The target is the CRISPR-associated endonuclease Cas1: MTARRMYALRLGEVLPHRDLNVLRGIEGARMKEAYALWANRIGIEWRGRCYDRANPNAADLPNQALNHAASAVEAAAAIAVTATSTIPQLGFIHEDAGHSFVLDIADLYRDAVIIPCAFKAARRIHEHPGENIERTTRRLTGKVLSDQNVIPEMIERIKALIEGHD

The starting binder is an antibody Fv: VH: QVQLVQSGAEVKKPGASVKVSCKASGYRFSGAAIHWVRQAPGQGLEWMGYIDLLDDFIKYNEKFKGKATMTSDTSASTAYMELSSLRSDDTAVYYCARPSFIEEALEYWGQGTTVTVSS VL: DIVMTQSPSTLSASVGDRVTITCKASQSVHKFLAWYQQKPGKAPKLLISDASKLQSGVPSRFSGSGSGTEFTLTISSLQPDDFATYFCQQYEKPPYTFGQGTKLEIK

In silico complex, binder last:
């Protein structure tokens, strides 16, 4: 039940399939499309999550930035999950809130936070080559997390997932 | 509530320059861009470019490169657009606009600044 | 540059009519298409984003559809407040070009 609701929230649509393997395939296709669309919009070179073997270091800036942005959003998700475990009605999430649940919450923000911040960080390094990709990515992502109140929104989404059982 | 308030109308002679301001208020400063759009009298809308305040990236419409210069003052939450070497066909209303962070559609618009270039 | 072509350029209609305005892109813009309403002397107002997402406070008689290269704005039952000029805009890639506009006039 919770896993299906998580995929529905990520996909933002009526899901015709109940098989989690089919749902994971649908999510994977959307993720690949989202990377390509964002790279085009922001104006960076994108070679997919697998970088070019011939020039892995040069081709890897957007992928390095994606990892740093994802880590920052995962940290925010961990805070949100911990905060919900202190609410009595949500105490059972603490027992179910393993590492995979934190990653699932973070993945809700792939299109809204992770990809835009990572690809803009990669773009900034091309304009300012003396800057560090990890520091730049964490700075941009942290600013967005704060300005958009992402942690409070994560808490509300976690509450909605649970209150939907009622 | 989000507001974009632009500087007042300007009347200029050919060859002069003008600097239009766009002050944002009603939100925490974020990575949202400020776009500039012009509308000549009786004409449609024409996108001029944006400045992304998150990473200080600027993208100009090639048509306006060398004519327009976009800058910002993040401490004042203000974006600027300077038009140089004004000609009579630069007469237009100039809008600033801000998308939401997630969608690039222009959700918030300034009231417009009329620039009139006449001899 | 992606060229956005609206049709018709001018449309005469009566209150209560169903009105359709079309926007065609010279290449695919996927879903990255907005519709704006503009009244004389005013800034444009965003109605629809991402081809079909109705903005908060916009009446439900407005709807958008399409993807790729062809898009439609529909007003299901025209009201007096709807007489204005309508613009589409693509934001697939810069320059984020507008259509030339459609003036909706009272018959």
């Amino acid at each position: 039940m919770t896993a299906r609701r998580m995929y529905a929230l990520r996909l933002g649509e009526v899901l015709p399939h109940r098989d989690l393997n089919v749902l994971r395939g649908i999510e994977g296709a959307r993720m690949k499309e989202a990377y390509a669309l964002w790279a085009n919009r922001i104006g960076i070179e994108w070679r997919g999550r697998c970088y070019d073997r011939a020039n892995p270091n040069a081709a890897d800036l957007p992928n390095q930035a994606l990892n740093h942005a994802a880590s920052a959003v995962e940290a925010a998700a961990a805070i949100a999950v911990t905060a919900t475990s202190t609410i009595p009605q949500l105490g059972f999430i603490h027992e179910d809130a393993g590492h995979s649940f934190v990653l699932d919450i973070a993945d809700l923000y792939r299109d809204a936070v992770i990809i835009p911040c990572a690809f803009k960080a990669a773009r900034r390094i091309h304009e300012h080559p003396g800057e560090n990709i990890e520091r730049t990515t964490r700075r941009l992502t942290g600013k967005v997390l704060s300005d958009q109140n992402v942690i409070p929104e994560m808490i509300e989404r976690i509450k909605a997932l649970i209150e939907g059982h009622d | 509530q989000v507001q974009l308030v632009q500087s007042g109308a300007e009347v200029k002679k050919p060859g002069a320059s003008v600097k239009v301001s766009c002050k944002a208020s009603g939100y925490r400063f974020s990575g949202a861009a400020i776009h500039w759009v012009r509308q000549a009298p009786g004409q449609g809308l024409e996108w001029m470019g944006y400045i992304d305040l998150l990473d200080d990236f600027i993208k100009y419409n090639e048509k306006f490169k060398g004519k327009a210069t976009m800058t910002s003052d993040t401490s004042a939450s203000t974006a600027y657009m300077e038009l140089s070497s004004l000609r009579s066909d630069d007469t237009a209303v100039y809008y600033c606009a801000r998308p939401s962070f997630i969608e690039e559609a222009l959700e918030y618009w300034g009231q417009g600044t009329t620039v009139t270039v006449s001899s | 540059d992606i060229v956005m072509t609206q049709s018709p350029s001018t449309l005469s209609a009566s209150v209560g009519d169903r009105v359709t305005i079309t926007c065609k892109a010279s290449q695919s813009v996927h879903k990255f298409l907005a519709w704006y309403q503009q009244k004389p002397g005013k800034a444009p107002k965003l109605l629809i984003s991402d081809a079909s997402k109705l903005q908060s406070g916009v009446p439900s008689r407005f709807s958008g559809s399409g993807s790729g290269t062809e898009f439609t704005l529909t007003i299901s039952s025209l009201q007096p407040d709807d007489f204005a000029t309508y613009f589409c805009q693509q934001y697939e890639k810069p320059p984020y070009t507008f259509g030339q506009g459609t003036k909706l006039e009272i018959k």

The site is mostly helical. Heavy-chain CDR-H2 faces a basic patch of target Lys120, Arg123 and Arg124, beside the hydrophobic Leu140 and Val144. CDR-H1 lies near target Asp147, while the light chain meets target Leu37, Asn40 and Arg41. Numbering is sequential along each chain, not by an antibody scheme.

All structures and binding effects here are computed, not measured, and may be mistaken.

## Candidate 1

Do heavy-chain D55I and light-chain Y96R help, hurt or do neither? They are predicted to hurt badly.

Heavy-chain Asp55 had a salt bridge to target Arg123 and a backbone hydrogen bond to Arg124, while light-chain Tyr96 only grazed target Arg41. The variant has no reliable pose. Removing an acid and adding a base plausibly suits this positive surface poorly.

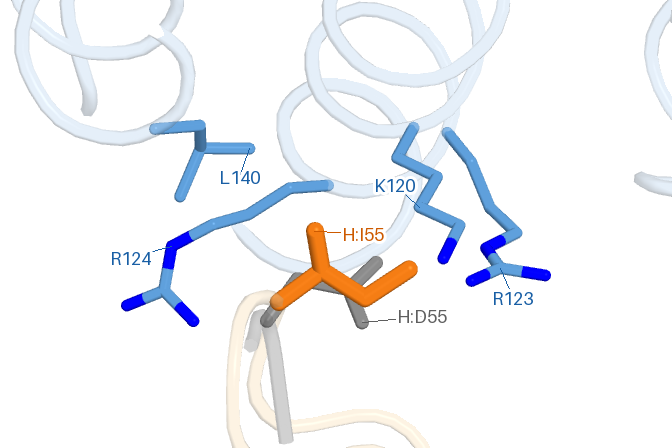
Heavy-chain D55I overlaid on the earlier pose, with the old side chain gray, the new one orange, and target Lys120, Arg123, Arg124 and Leu140 blue. In every panel, a dashed line is a polar contact in that particular model; the text follows the consensus of the predictions, so the two can differ.

## Candidate 2

What's the likely effect of heavy-chain A32Y with light-chain K93L? A predicted gain in binding, making this the current lead.

Heavy-chain Tyr32 hydrogen-bonds to target Gln148, where alanine had no lasting contact. Light-chain Leu93 rests against target Asn40, which lysine only brushed. Either could explain the gain, which comes despite heavy-chain Glu104 leaving target Arg41.

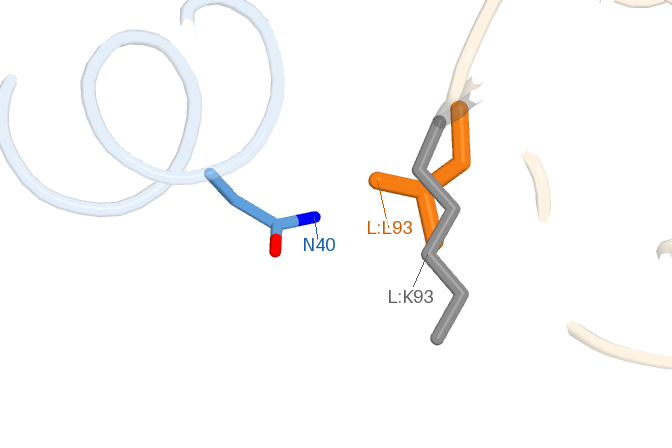
Light-chain K93L beside target Asn40.

## Candidate 3

Does a variant with heavy-chain D52Y and F101M bind more tightly than the current lead? No, it is predicted to bind far less tightly.

Heavy-chain Asp52 formed salt bridges with target Lys120 and Arg123, and heavy-chain Phe101 lay against target Val144. The variant cannot be placed with confidence. The lost charge pairing is a reasonable suspect, though the two mutations are not separated.

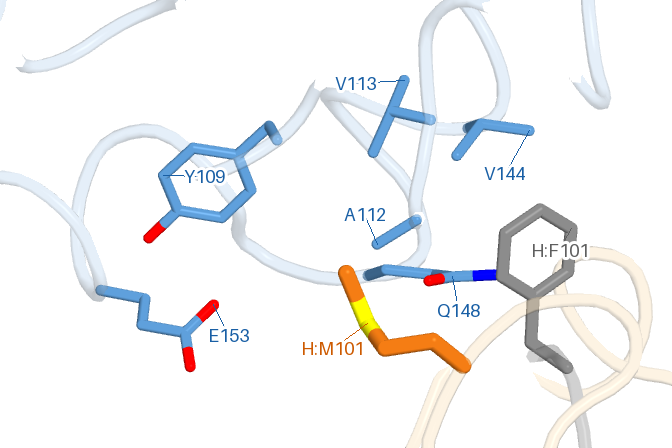
Heavy-chain F101M with target residues including Ala112, Val144 and Gln148.

## Candidate 4

If we introduce heavy-chain G31D and light-chain F32W, should the binder improve? No, expect a decline.

Heavy-chain Asp31 gains a salt bridge to target Arg139, where glycine only skimmed Asp147. Light-chain Trp32 keeps phenylalanine's contact with target Arg41 and adds Trp38. But the pose shifts: heavy-chain Arg28 loses target Asp147 and approaches the like-charged Arg139, and heavy-chain Tyr32 trades target Gln148 for Lys143. The rearrangement may cost more than the new contacts repay.

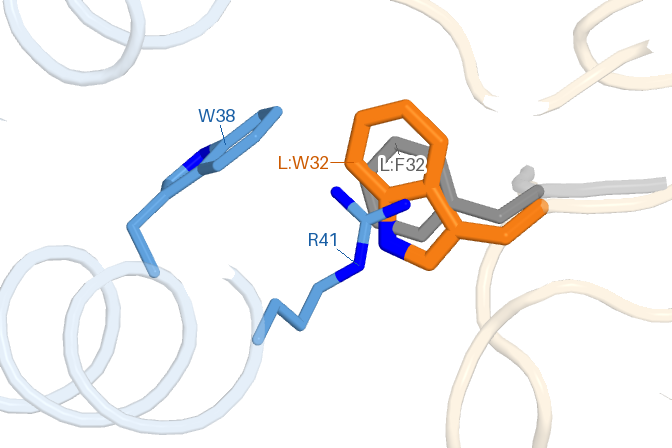
Light-chain F32W near target Trp38 and Arg41, with the old binder overlaid on the new pose.

## Candidate 5

Where does light-chain E92F belong: stronger binder, weaker binder or no change? Stronger, by prediction, and it becomes the current lead.

Glutamate made only glancing contacts here, whereas phenylalanine settles against target Leu37 and Arg41. This lone mutation earns the credit, probably because its ring covers leucine and the hydrocarbon part of arginine. Elsewhere, heavy-chain Arg28 gains a hydrogen bond to target Ser146, and heavy-chain Tyr50 loses its bond to target Arg123.

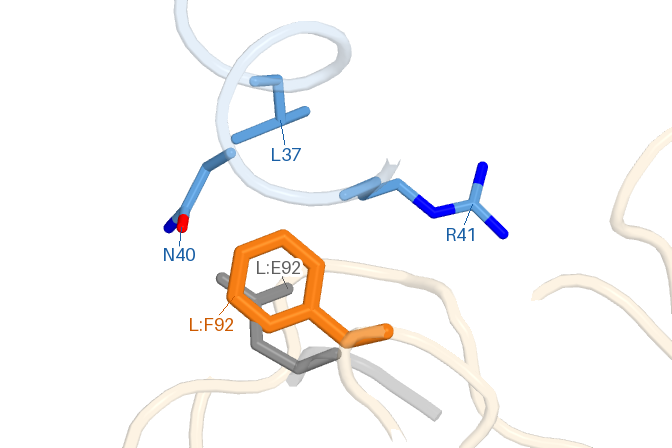
Light-chain E92F with target Leu37, Asn40 and Arg41.

## Candidate 6

Are heavy-chain Y32H and D55Q helpful, harmful or neutral? Very harmful, the prediction says.

Heavy-chain Tyr32 only skims target Asp147 and Gln148 in the current lead, while heavy-chain Asp55 engages target Arg123, Arg124 and Leu140. No dependable pose emerges for the variant. Neutral glutamine cannot keep the salt bridge, which may explain part of the loss.

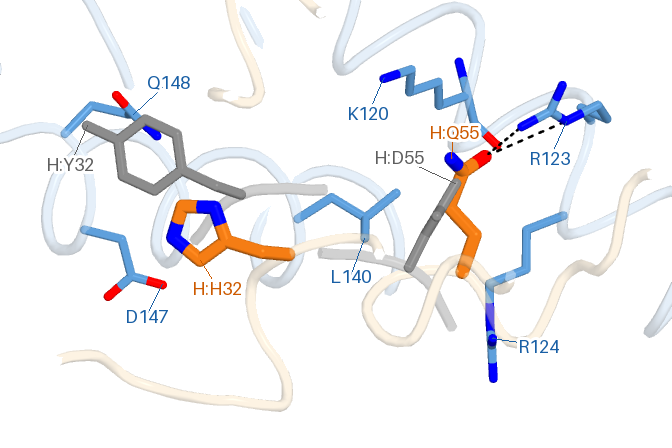
Heavy-chain D55Q and Y32H with target residues including Arg123, Arg124, Asp147 and Gln148.

## Candidate 7

What are heavy-chain Y32A and F57P likely to do? They are expected to weaken binding.

Heavy-chain Phe57 leaned on target Arg123, which proline hardly reaches, and heavy-chain Ala32 gives up tyrosine's faint contacts. Aromatic rings pair well with arginine, so that loss may matter, as may proline's constraint on the loop.

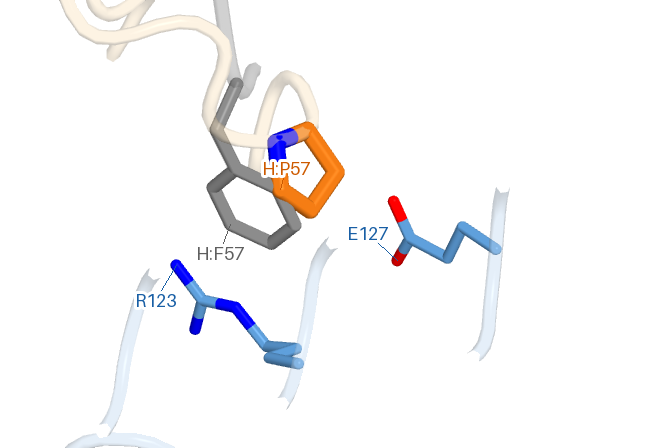
Heavy-chain F57P beside target Arg123 and Glu127.

## Candidate 8

Do heavy-chain R28S and light-chain H30F give tighter binding than the current lead? No, predicted binding is about the same.

Heavy-chain Ser28 replaces arginine's hydrogen bond to target Ser146 with bonds to Lys143 and Asp147. Light-chain Phe30 sits against target Leu37, as histidine did. This looks like an even trade, and the current lead stays.

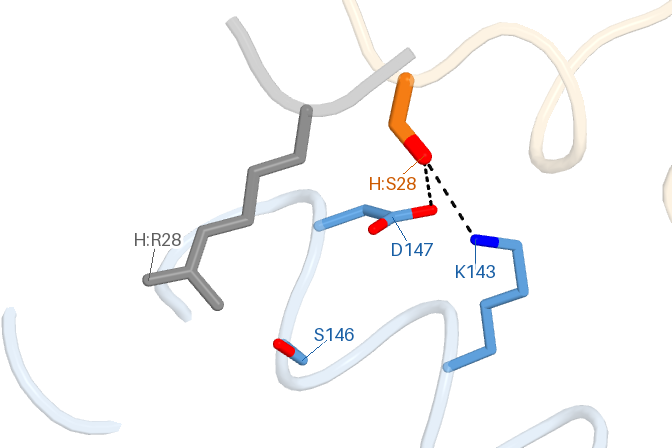
Heavy-chain R28S with target Lys143, Ser146 and Asp147.

## Candidate 9

Should we expect light-chain F92D to improve the binder? No, a decline is predicted.

The ring's packing against target Leu37 and Arg41 gives way to marginal contact with Asn40 and Arg41. Like the earlier glutamate, aspartate forms no salt bridge with that arginine, suggesting that this spot rewards nonpolar coverage over opposite charge.

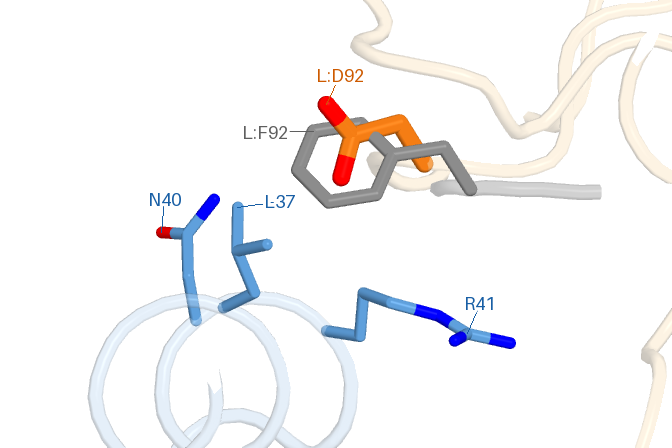
Light-chain F92D with target Leu37, Asn40 and Arg41.

## Candidate 10

Do heavy-chain Y32D and light-chain F32E make a stronger, weaker or unchanged binder? A much weaker one, as modelled.

Light-chain Phe32 covered target Leu37 and Arg41, and heavy-chain Tyr32 lay at the edge of target Asp147 and Gln148. Without a trustworthy pose, we can only infer the reasons: glutamate removes aromatic packing, and aspartate may repel target Asp147.

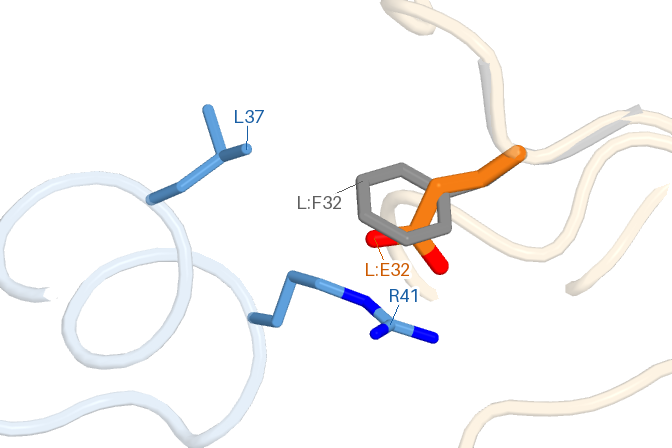
Light-chain F32E overlaid on the earlier pose, near target Leu37 and Arg41.

## Candidate 11

How do heavy-chain D55T and light-chain L93N rate: help, harm or neither? They are predicted to harm binding.

Heavy-chain Thr55 keeps the backbone hydrogen bond to target Arg124 and contact with Leu140, but loses the salt bridge to Arg123. Light-chain Asn93 swaps leucine's packing against target Asn40 for hydrogen bonds. These apparently fail to compensate, and heavy-chain Glu103 also loses touch with target Trp38.

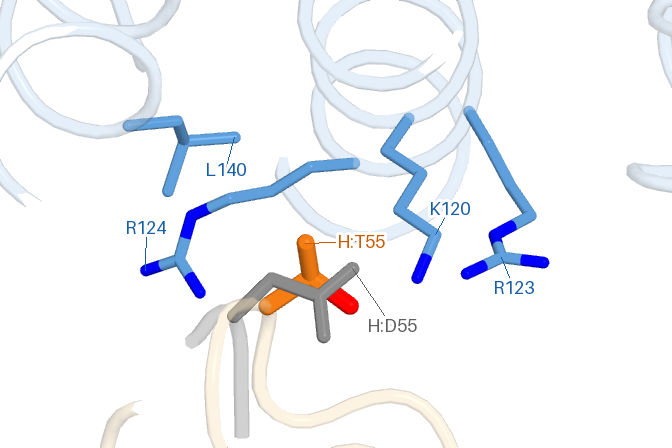
Heavy-chain D55T with target Lys120, Arg123, Arg124 and Leu140.

## Candidate 12

What is the probable result of heavy-chain L54Y with E103Y? A large loss in predicted binding.

Heavy-chain Leu54 nestled among target Leu140, Lys143 and Val144. Tyrosine keeps Leu140 but otherwise turns to Lys120, Arg124 and Thr136. Heavy-chain Tyr103 gains contacts with target Ile42 and Arg123 but lacks glutamate's salt bridge to Lys120. The new contacts seem a poor substitute for the original fit and charge.

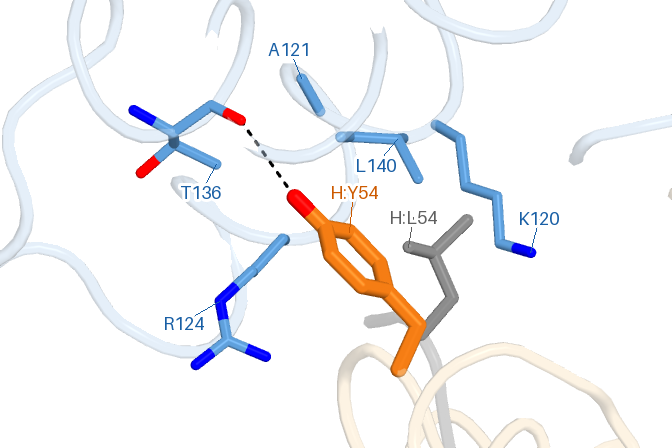
Heavy-chain L54Y near target Lys120, Arg124, Thr136 and Leu140, with the old binder overlaid on the new pose.

## Candidate 13

With heavy-chain R28G and F101G, is binding tighter than in the current lead? Yes, it is predicted to be tighter, and both mutations carry forward.

Heavy-chain Arg28 contacted target Ser146 and Asp147, and heavy-chain Phe101 lay against target Ala112, Val144 and Gln148. The glycines keep almost none of this. Backbone hydrogen bonds appear from heavy-chain Gly31 to target Asp147 and from light-chain Phe92 to target Arg41. Less bulk may let the loops settle, but the contacts do not fully explain the gain.

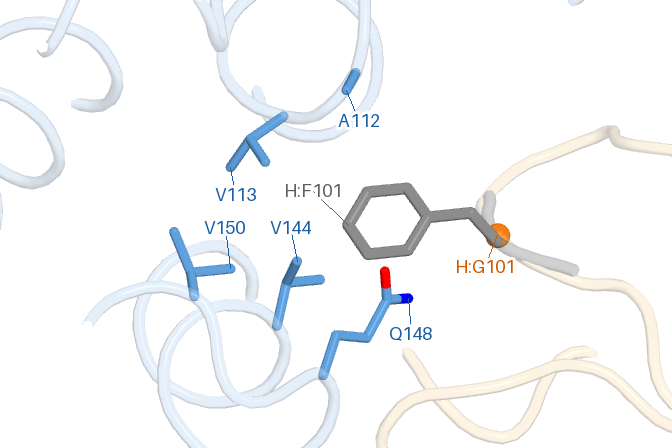
Heavy-chain F101G with target residues including Ala112, Val144 and Gln148.

## Candidate 14

If we add heavy-chain G28T and Y32S, can we expect improvement? No, expect weaker binding.

Heavy-chain Thr28 only grazes target Asp147, as glycine did, while heavy-chain Ser32 loses tyrosine's packing against target Gln148. Backbone hydrogen bonds from heavy-chain Gly31 and Leu53 also vanish. A new salt bridge from heavy-chain Arg98 to target Asp147 apparently cannot offset these losses.

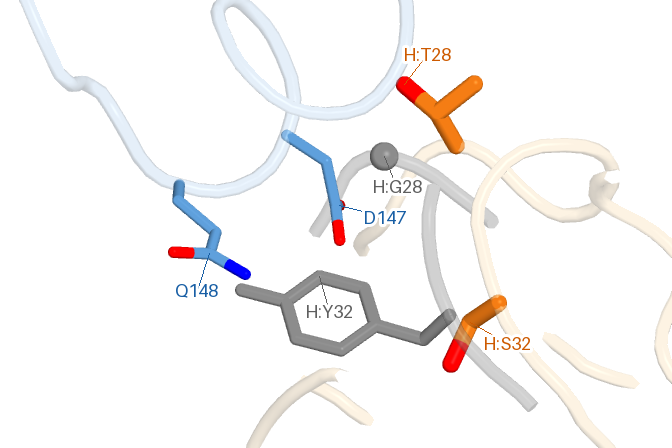
Heavy-chain Y32S and G28T beside target Asp147 and Gln148.

## The resulting design

Candidate 13 is the overall best and is predicted to bind far better than the start. It carries heavy-chain R28G, A32Y and F101G, plus light-chain E92F and K93L.

Its sequence is: VH: QVQLVQSGAEVKKPGASVKVSCKASGYGFSGYAIHWVRQAPGQGLEWMGYIDLLDDFIKYNEKFKGKATMTSDTSASTAYMELSSLRSDDTAVYYCARPSGIEEALEYWGQGTTVTVSS VL: DIVMTQSPSTLSASVGDRVTITCKASQSVHKFLAWYQQKPGKAPKLLISDASKLQSGVPSRFSGSGSGTEFTLTISSLQPDDFATYFCQQYFLPPYTFGQGTKLEIK

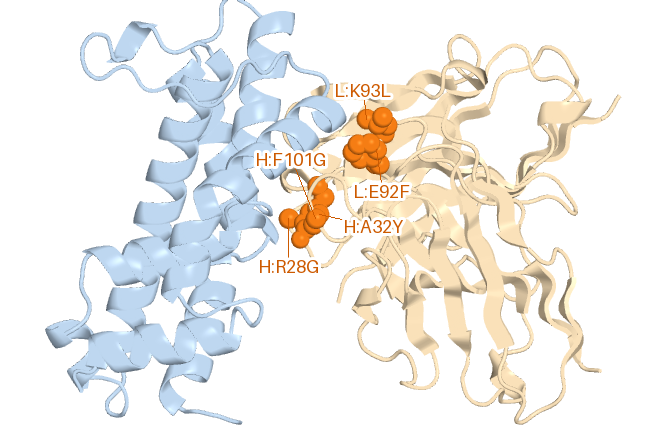
The final complex, with the target pale blue, the binder pale orange, and side chains that differ from the start as orange spheres.

## What Cas1 wants from a binder

At target Lys120 and Arg123, the predictions favor acids: heavy-chain Asp52, Asp55 and Glu103. Every candidate replacing one fares worse, though each carries a second mutation. Hydrophobic heavy-chain Leu54, Phe57 and Ile102 supply the surrounding packing.

At target Leu37 and Arg41, they favor phenylalanine at light-chain positions 32 and 92, with light-chain Leu93 against target Asn40. Position 92 has the cleanest evidence, since phenylalanine beats both acids in single mutations.

Near target Asp147 and Gln148, the favored combination is heavy-chain Tyr32 with glycines at heavy-chain positions 28, 31 and 101, although none is tested alone.

The predictions argue against neutralizing the acids at the basic patch, putting acids in place of the light-chain rings, and adding bulk that gains contacts by displacing existing ones.